Nanobody Design Against a Sel1 Repeat Protein

The binder covers a largely helical surface, a short strand and the neighboring loops of a Sel1 repeat family protein from Burkholderiales. It is a 120-residue nanobody whose binding loops are CDR1, CDR2 and CDR3. All structures here are modeled, so every effect on binding is a prediction rather than a measurement.

Target sequence: MKPRHLAAVLLLGCASAFAADKVPLPSSQELAKLYSEDQADRSGGPGAKIDWNAVSLRDEQRELRVKQLLAAGPLGGGEAYYHAAMVLQHASEPDDYLLAHDLCVIAISKGEPKAKWLAAASLDRYLISIARPQRYGTQFRGTNNHPPRLAPIDPTVSDTLRQELDVPTLAEAKLKEADMVKFFEKAQANKTTR

Starting nanobody: QVQLQESGGGLVQAGGSLRLSCAASGSISSHRRQGWYRQAPGKQRELLASIYRRGKPVYADSVKDRFTISRDNAKNTVYLQINSLKPEDTAVYYCNSVRGPYSWLDLEYWGQGTQVTVSS

Backbone model:
Amino acid sequence: MKPRHLAAVLLLGCASAFAADKVPLPSSQELAKLYSEDQADRSGGPGAKIDWNAVSLRDEQRELRVKQLLAAGPLGGGEAYYHAAMVLQHASEPDDYLLAHDLCVIAISKGEPKAKWLAAASLDRYLISIARPQRYGTQFRGTNNHPPRLAPIDPTVSDTLRQELDVPTLAEAKLKEADMVKFFEKAQANKTTR
Amino acid sequence: QVQLQESGGGLVQAGGSLRLSCAASGSISSHRRQGWYRQAPGKQRELLASIYRRGKPVYADSVKDRFTISRDNAKNTVYLQINSLKPEDTAVYYCNSVRGPYSWLDLEYWGQGTQVTVSS
């Protein structure tokens, strides 16, 4: 988390156009907090006991706040755009995922390599949300009776494109799928009632 | 584990209307969206309408003037009003609810379907 004492530098005013490039914007500090909260809400992975109703309400509040900050001006450096994109990745509507993808492109252009995977993931989620095959294989679907499986993938997308975006190869994604199937089957075998 | 059950299908004459219901065994108000789909024999399952968490509906072009999706969160039920029915609307109709808790995972809950048959 960036310290808030850097906000005091904005009060000096001299050479402000050039100084603004070197001082974290208040929006950047707030986005780091929103990102930290978003990630904390999801710690523990699949199968963890998370109150998804409560998380969904906080996700919505964070989504609205990200949009307010973006409407008010630049968010800051690449990391700020990456933080904003992660919040929008957990939103509900197709246009939110498309916006997350746009923010990842900006983050990458500003030198934030963490946004590479998220750029692929947000585009994949957008495509799935409009009933199209995903491109990179970042997204899995579980059902009420079946283990998570890779959502349908456009077969024309190469592993070169995946690797350039820090996405595992298709073979690696299929190994992850197989591991999740084994985990799901083991969990079902250990249950005494259904 | 949320379970979904569709109802309200049946035999109807062309030009008629039906209201389909999708009752959930638990809360779906925190889920990202619900959708109605249909699948005719030998065809792919087709998305007809979605309703997002905040209540915004979206429709496939083929049905947007005839179908209306709505949700009653207190009853955990999603509805599809289907009007001006045509023989080509004959299909099994399915509902789903989608929760997307992680950056890489969607959880989809599907009903078993309800048959709609439109006689000419």

Numbering is sequential along each chain, not by an antibody scheme. Each candidate alters the nanobody and is compared with the incumbent, the best design so far.

1. The first candidate carries Leu105Val and Tyr109Phe in CDR3. Leu105 rests against target Phe140, Arg141 and Pro148, and its backbone hydrogen-bonds to Arg125; Tyr109 touches target Asn144. Predicted affinity is lower, and the starting design stays. Phe109 keeps its contact, while Val105 gains target Met180 but loses Arg141 and Arg125. The shorter, β-branched side chain may seat the loop less well.

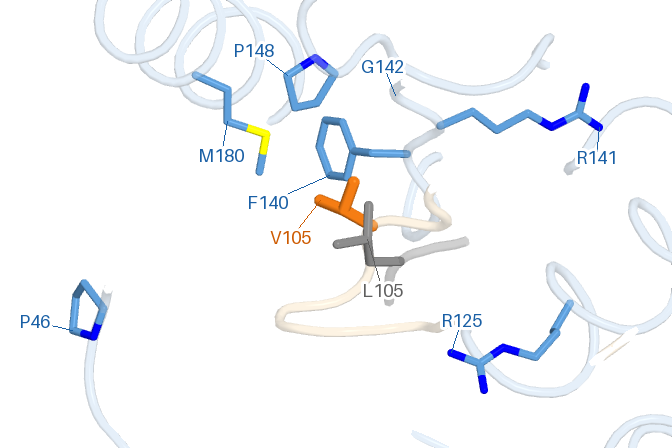
Leu105Val near target Arg125, Phe140, Pro148 and Met180, with the old side chain gray, the new one orange and target residues blue. Only one of the repeated predictions is pictured each time, with dashes for its possible hydrogen bonds; some don't hold up in repeat predictions, and the text doesn't count them.

2. Arg33Lys in CDR1 accompanies Tyr109Trp. The old residues lie against target Ser129 and Asn144, respectively. The pair is expected to help and becomes the incumbent. Both new side chains only graze those partners, and binder Tyr52 gains contact with target Ser92. The contacts offer no clear explanation.

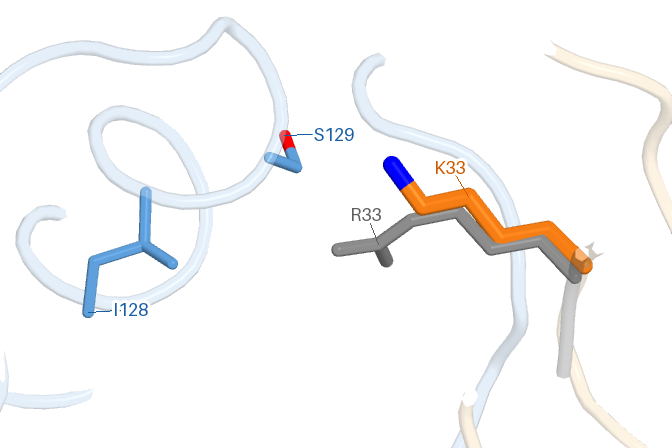
Arg33Lys beside target Ile128 and Ser129.

3. Next come Tyr52Glu in CDR2 and Tyr102Arg in CDR3. Tyr52 covers target Ser92, Glu93 and Pro94, while Tyr102 nestles among target Arg42, Gly45, Pro46 and Trp52. The changes are predicted to be strongly deleterious and are discarded. No reliable binding arrangement emerges. Plausibly, each trades useful ring packing for a charge beside a like charge, target Glu93 or Arg42.

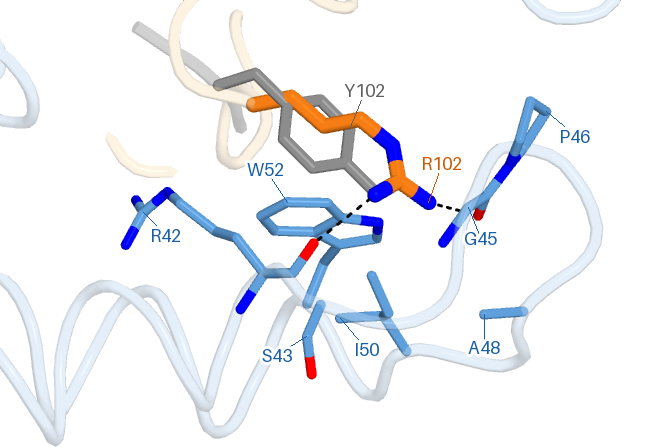
Tyr102Arg with target Arg42, Gly45, Pro46 and Trp52.

4. This candidate combines Ser30Pro in CDR1 with Arg54Tyr in CDR2. Ser30 hydrogen-bonds to target Asn53 and Ser56, and Arg54 forms a salt bridge with target Glu60. Predicted affinity is much lower, so the incumbent stands. Pro30 loses the bond to Asn53, and Tyr54 offers Glu60 only an uncharged hydrogen bond. Proline's rigidity or the lost charge near an acidic patch could be responsible.

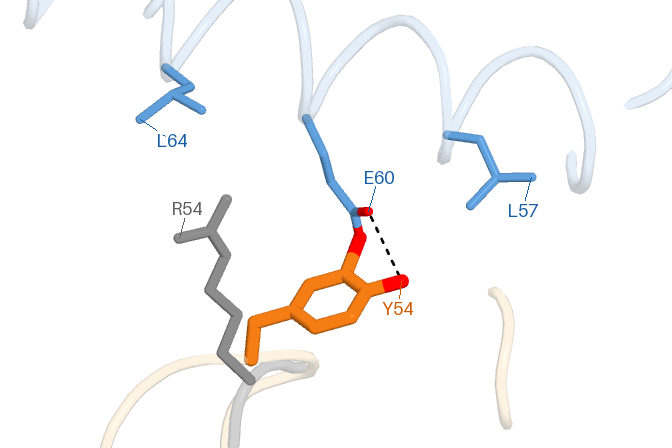
Arg54Tyr near target Leu57, Glu60 and Leu64.

5. Leu105Val returns, now with Glu108His. Leu105 contacts target Arg125, Phe140 and Pro148, while Glu108 pairs with target Arg141. The combination is expected to hurt greatly and is dropped. Val105 again loses the backbone bond to Arg125, and His108 touches Arg141 without a salt bridge. The penalty exceeds that of the first candidate, hinting that the acid matters, although the designs also differ elsewhere.

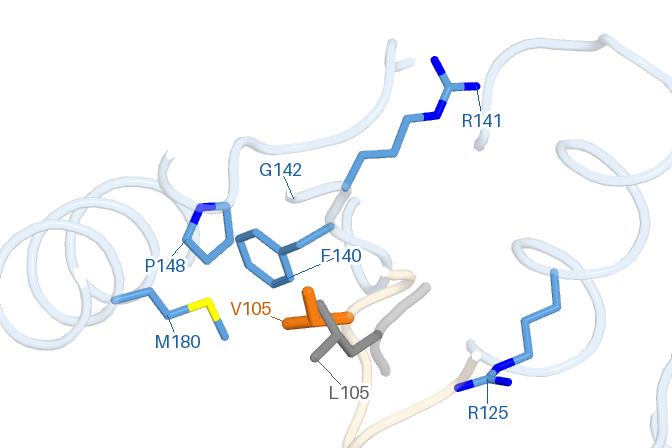
Leu105Val among target Arg125, Phe140, Arg141, Pro148 and Met180.

6. The changes are Arg32Leu in CDR1 and Tyr52Lys. Arg32 touches target Ser92 and hydrogen-bonds to Tyr97, close to the like-charged Arg125; Tyr52 lies over target residues 92–94. Predicted affinity is far lower, and neither change is kept. Leu32 merely brushes target Ser56, and Lys52 leaves its patch to pair with target Glu63. The binder shifts, suggesting that a new salt bridge cannot replace the contacts that position it.

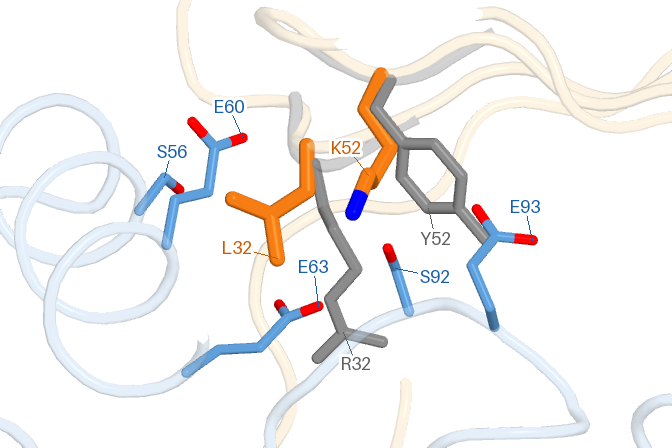
Tyr52Lys and Arg32Leu near target Ser56, Glu63, Ser92 and Glu93, with the old binder superimposed on the new pose.

7. Lys33Tyr, Tyr52Glu, Tyr102Glu and Asp106Ala enter together. Lys33 grazes target Ser129, and the tyrosines cover the patches around target Pro94 and Trp52. Asp106 forms a salt bridge with target Arg125 and backbone bonds with Phe140 and Gly142. The set is predicted to be severely deleterious and is rejected. Its placement on the target is uncertain. Removing both rings and the acid probably costs too much, but blame cannot be apportioned.

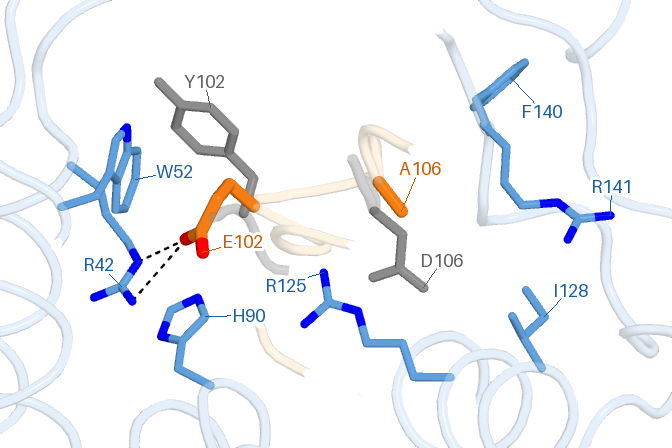
Tyr102Glu and Asp106Ala with target Arg42, Trp52, Arg125 and Phe140.

8. Arg99Lys and Glu108Leu both alter CDR3. Arg99 leans on target Trp52 and hydrogen-bonds to Asn53, while Glu108 pairs with target Arg141. These changes are expected to hurt substantially, leaving the incumbent in place. Lys99 keeps Trp52 but loses Asn53, and Leu108 keeps the backbone bond to target Gly142 but loses the salt bridge. As with His108, the missing negative charge is a plausible cause, though it is never tested alone.

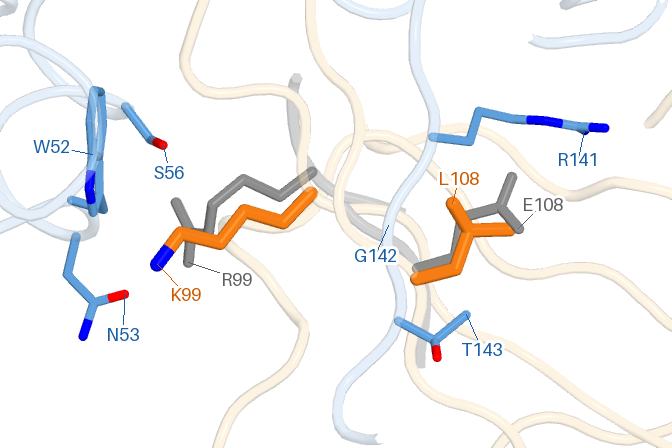
Glu108Leu and Arg99Lys near target Trp52, Asn53, Arg141 and Gly142.

9. This candidate makes Arg32Lys, Tyr52His, Ser103Ala and Leu107Ile. Arg32 contacts target Ser92 and Tyr97, Tyr52 covers target residues 92–94, and Leu107 touches target Gly142. Ser103 sits against target Trp117, with backbone bonds to Gln89, His90 and Gln139. Predicted affinity is higher, and all four changes pass into the new incumbent. Lys32, Ala103 and Ile107 preserve the old contacts, so the serine hydroxyl appears dispensable. His52 still covers Pro94 and adds hydrogen bonds to the backbone of target Ser92 and Ser129, while binder Arg53 and Arg54 bond to target Glu93. This polar network may contribute, but no single change can be credited.

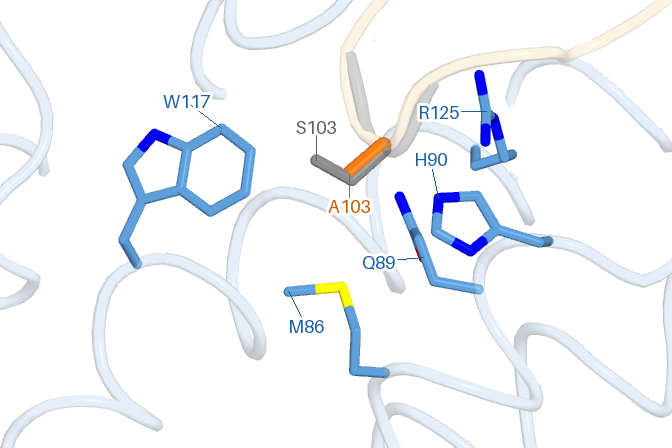
Ser103Ala amid target Gln89, His90 and Trp117.

10. Pro101Arg is paired with Asp106Ala in CDR3. Pro101 rests on target Trp52 and bonds through its backbone to Arg42; Asp106 pairs with target Arg125. The predicted effect is strongly deleterious, and the pair is set aside. Arg101 retains proline's contacts, and Ala106 retains its backbone bonds but loses the salt bridge. Adding positive charge and removing negative charge probably suits this arginine-rich surface poorly, and the loop may also miss proline's stiffness.

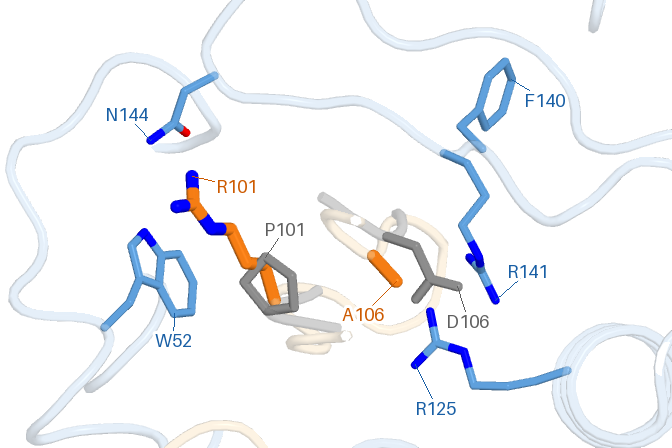
Asp106Ala and Pro101Arg with target Trp52, Arg125, Phe140 and Arg141.

11. Leu105Trp and Asp106Glu enlarge adjacent residues. Leu105 fits against target Phe140 and Pro148, while Asp106 engages target Arg125, Phe140 and Gly142. Predicted affinity is much lower, and the incumbent remains. The model finds no dependable pose. Since charge is preserved, the likely problem is fit, from either tryptophan's bulk or glutamate's extra length.

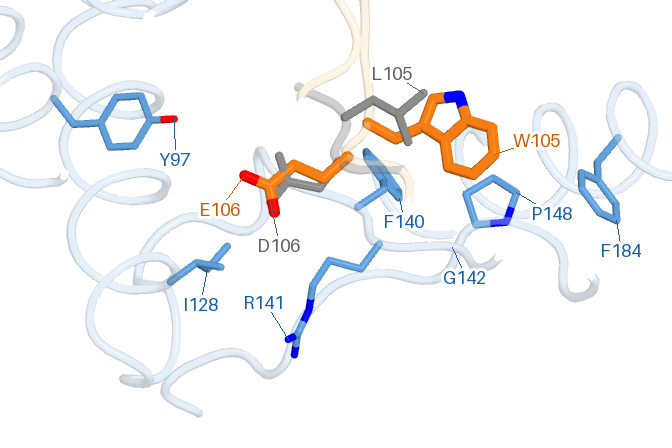
Leu105Trp and Asp106Glu near target Phe140, Arg141, Gly142 and Pro148.

12. His52Phe and Trp104Tyr exchange one ring for another. His52 contacts target Ser92, Pro94 and Ser129; Trp104 lies against target Trp117, Phe140 and Met180. The pair is predicted to be roughly neutral and is not adopted. Phe52 covers target residues 92–94 without histidine's hydrogen bonds. Tyr104 keeps Trp117, Met180 and the backbone bond to Phe140, and reaches target Lys176. Both sites seem to tolerate other rings, although opposing effects could cancel.

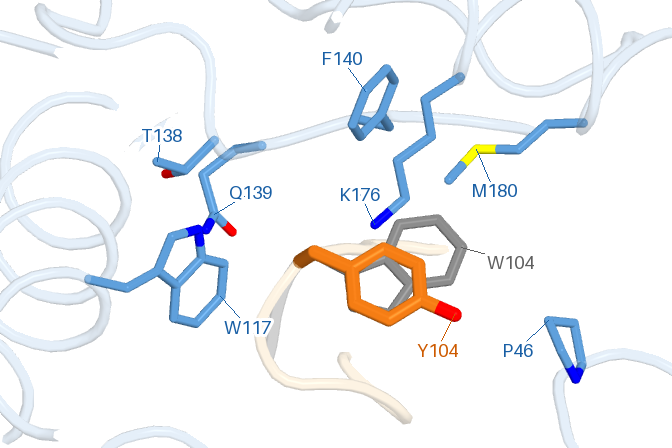
Trp104Tyr among target Trp117, Phe140, Lys176 and Met180.

13. Ser30Gly, Arg54Glu, Tyr102Trp and Leu105Phe span all three loops. Ser30 bonds to target Asn53, and Arg54 to target Glu60 and Glu93. Tyr102 lies against target Arg42 and Trp52, and Leu105 against target Phe140 and Pro148. The set is expected to hurt severely and is abandoned. No trustworthy pose results. Glu54 could repel the nearby acids, and the larger CDR3 side chains may not fit.

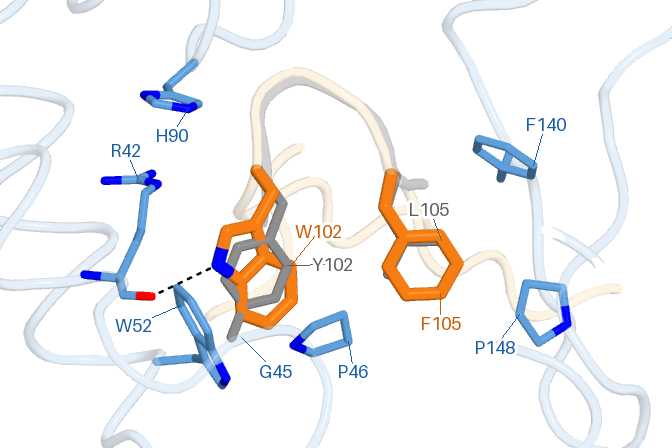
Tyr102Trp and Leu105Phe with target Arg42, Trp52, Phe140 and Pro148.

14. Gly100Asn, Pro101Tyr, Ala103Met and Ile107Phe all add bulk to CDR3. Gly100 skims target His90 and Arg125, Pro101 contacts target Arg42 and Trp52, and Ile107 touches target Gly142. Ala103 bonds through its backbone to target Gln89, His90 and Gln139. Predicted affinity is far lower, so none is retained. Asn100 bonds to Arg125, and Met103 and Phe107 touch more of the target. However, the backbone bonds to Arg42, Gln89 and His90 disappear, and binder Trp104 leaves target Trp117. The added bulk probably unseats the loop.

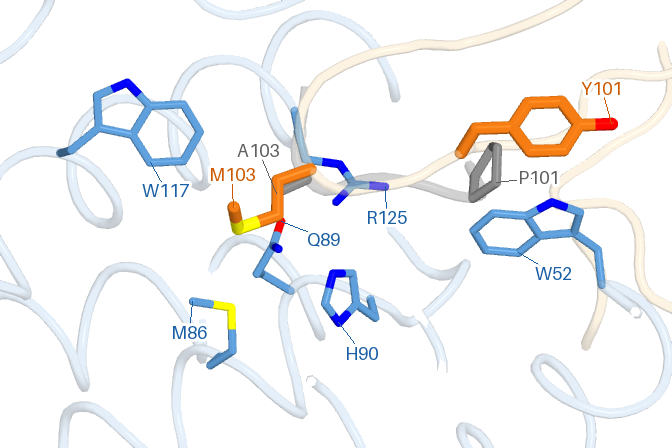
Ala103Met and Pro101Tyr near target Trp52, Met86, Gln89, His90 and Trp117.

15. Arg53Lys and Lys56Thr both alter CDR2. Arg53 pairs with target Glu60 and contacts Ser92 and Glu93, while Lys56 forms a salt bridge with target Asp95. The pair is predicted to be beneficial and becomes the incumbent. Lys53 keeps arginine's contacts and adds a hydrogen bond to target Ser56. Thr56 gives up Asp95 for a hydrogen bond to Glu93. These polar contacts may seat CDR2 better, though the two changes are not separated.

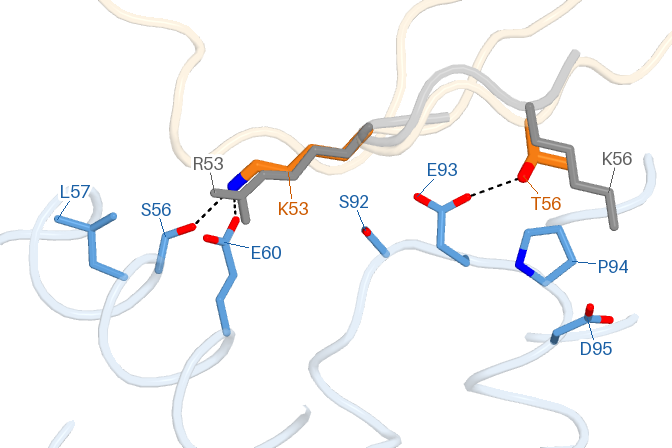
Arg53Lys and Lys56Thr near target Ser56, Glu60, Glu93 and Asp95.

This last candidate is the best overall, with a confidently modeled interface and much higher predicted affinity than the start. It carries Arg32Lys, Arg33Lys, Tyr52His, Arg53Lys, Lys56Thr, Ser103Ala, Leu107Ile and Tyr109Trp.

Final nanobody: QVQLQESGGGLVQAGGSLRLSCAASGSISSHKKQGWYRQAPGKQRELLASIHKRGTPVYADSVKDRFTISRDNAKNTVYLQINSLKPEDTAVYYCNSVRGPYAWLDIEWWGQGTQVTVSS

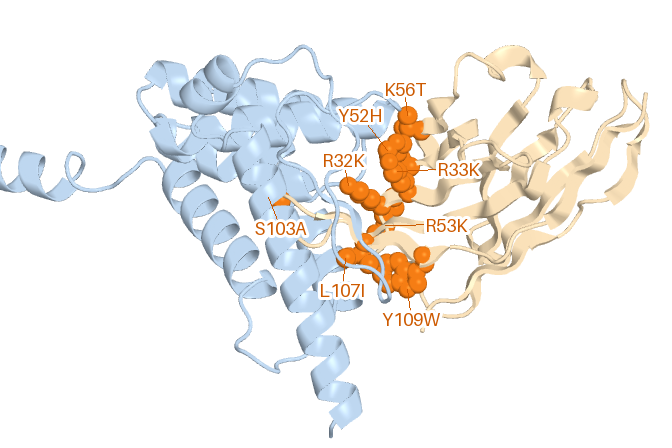
The final complex, with the target pale blue, the binder pale orange and side chains that differ from the start as orange spheres.

The predictions favor a closely fitted CDR3 whose backbone bonds to target Arg42, Gln89, His90, Arg125, Gln139, Phe140 and Gly142. In the binder, they favor Arg99, Pro101 and Tyr102 against target Trp52, a small residue at 103, an aromatic ring at 104 and leucine at 105. Asp106 complements target Arg125. Glu108 is worth keeping beside target Arg141, although the final model shows no salt bridge there.

Elsewhere in the binder, they favor a ring at 52 over target Pro94, basic residues at 32, 53 and 54, and small polar residues at 30 and 56. They disfavor a charged residue at 52 or 102, loss of the CDR3 acids, and added bulk in the middle of that loop. Because changes are always tested in groups, these preferences for single positions remain inferences.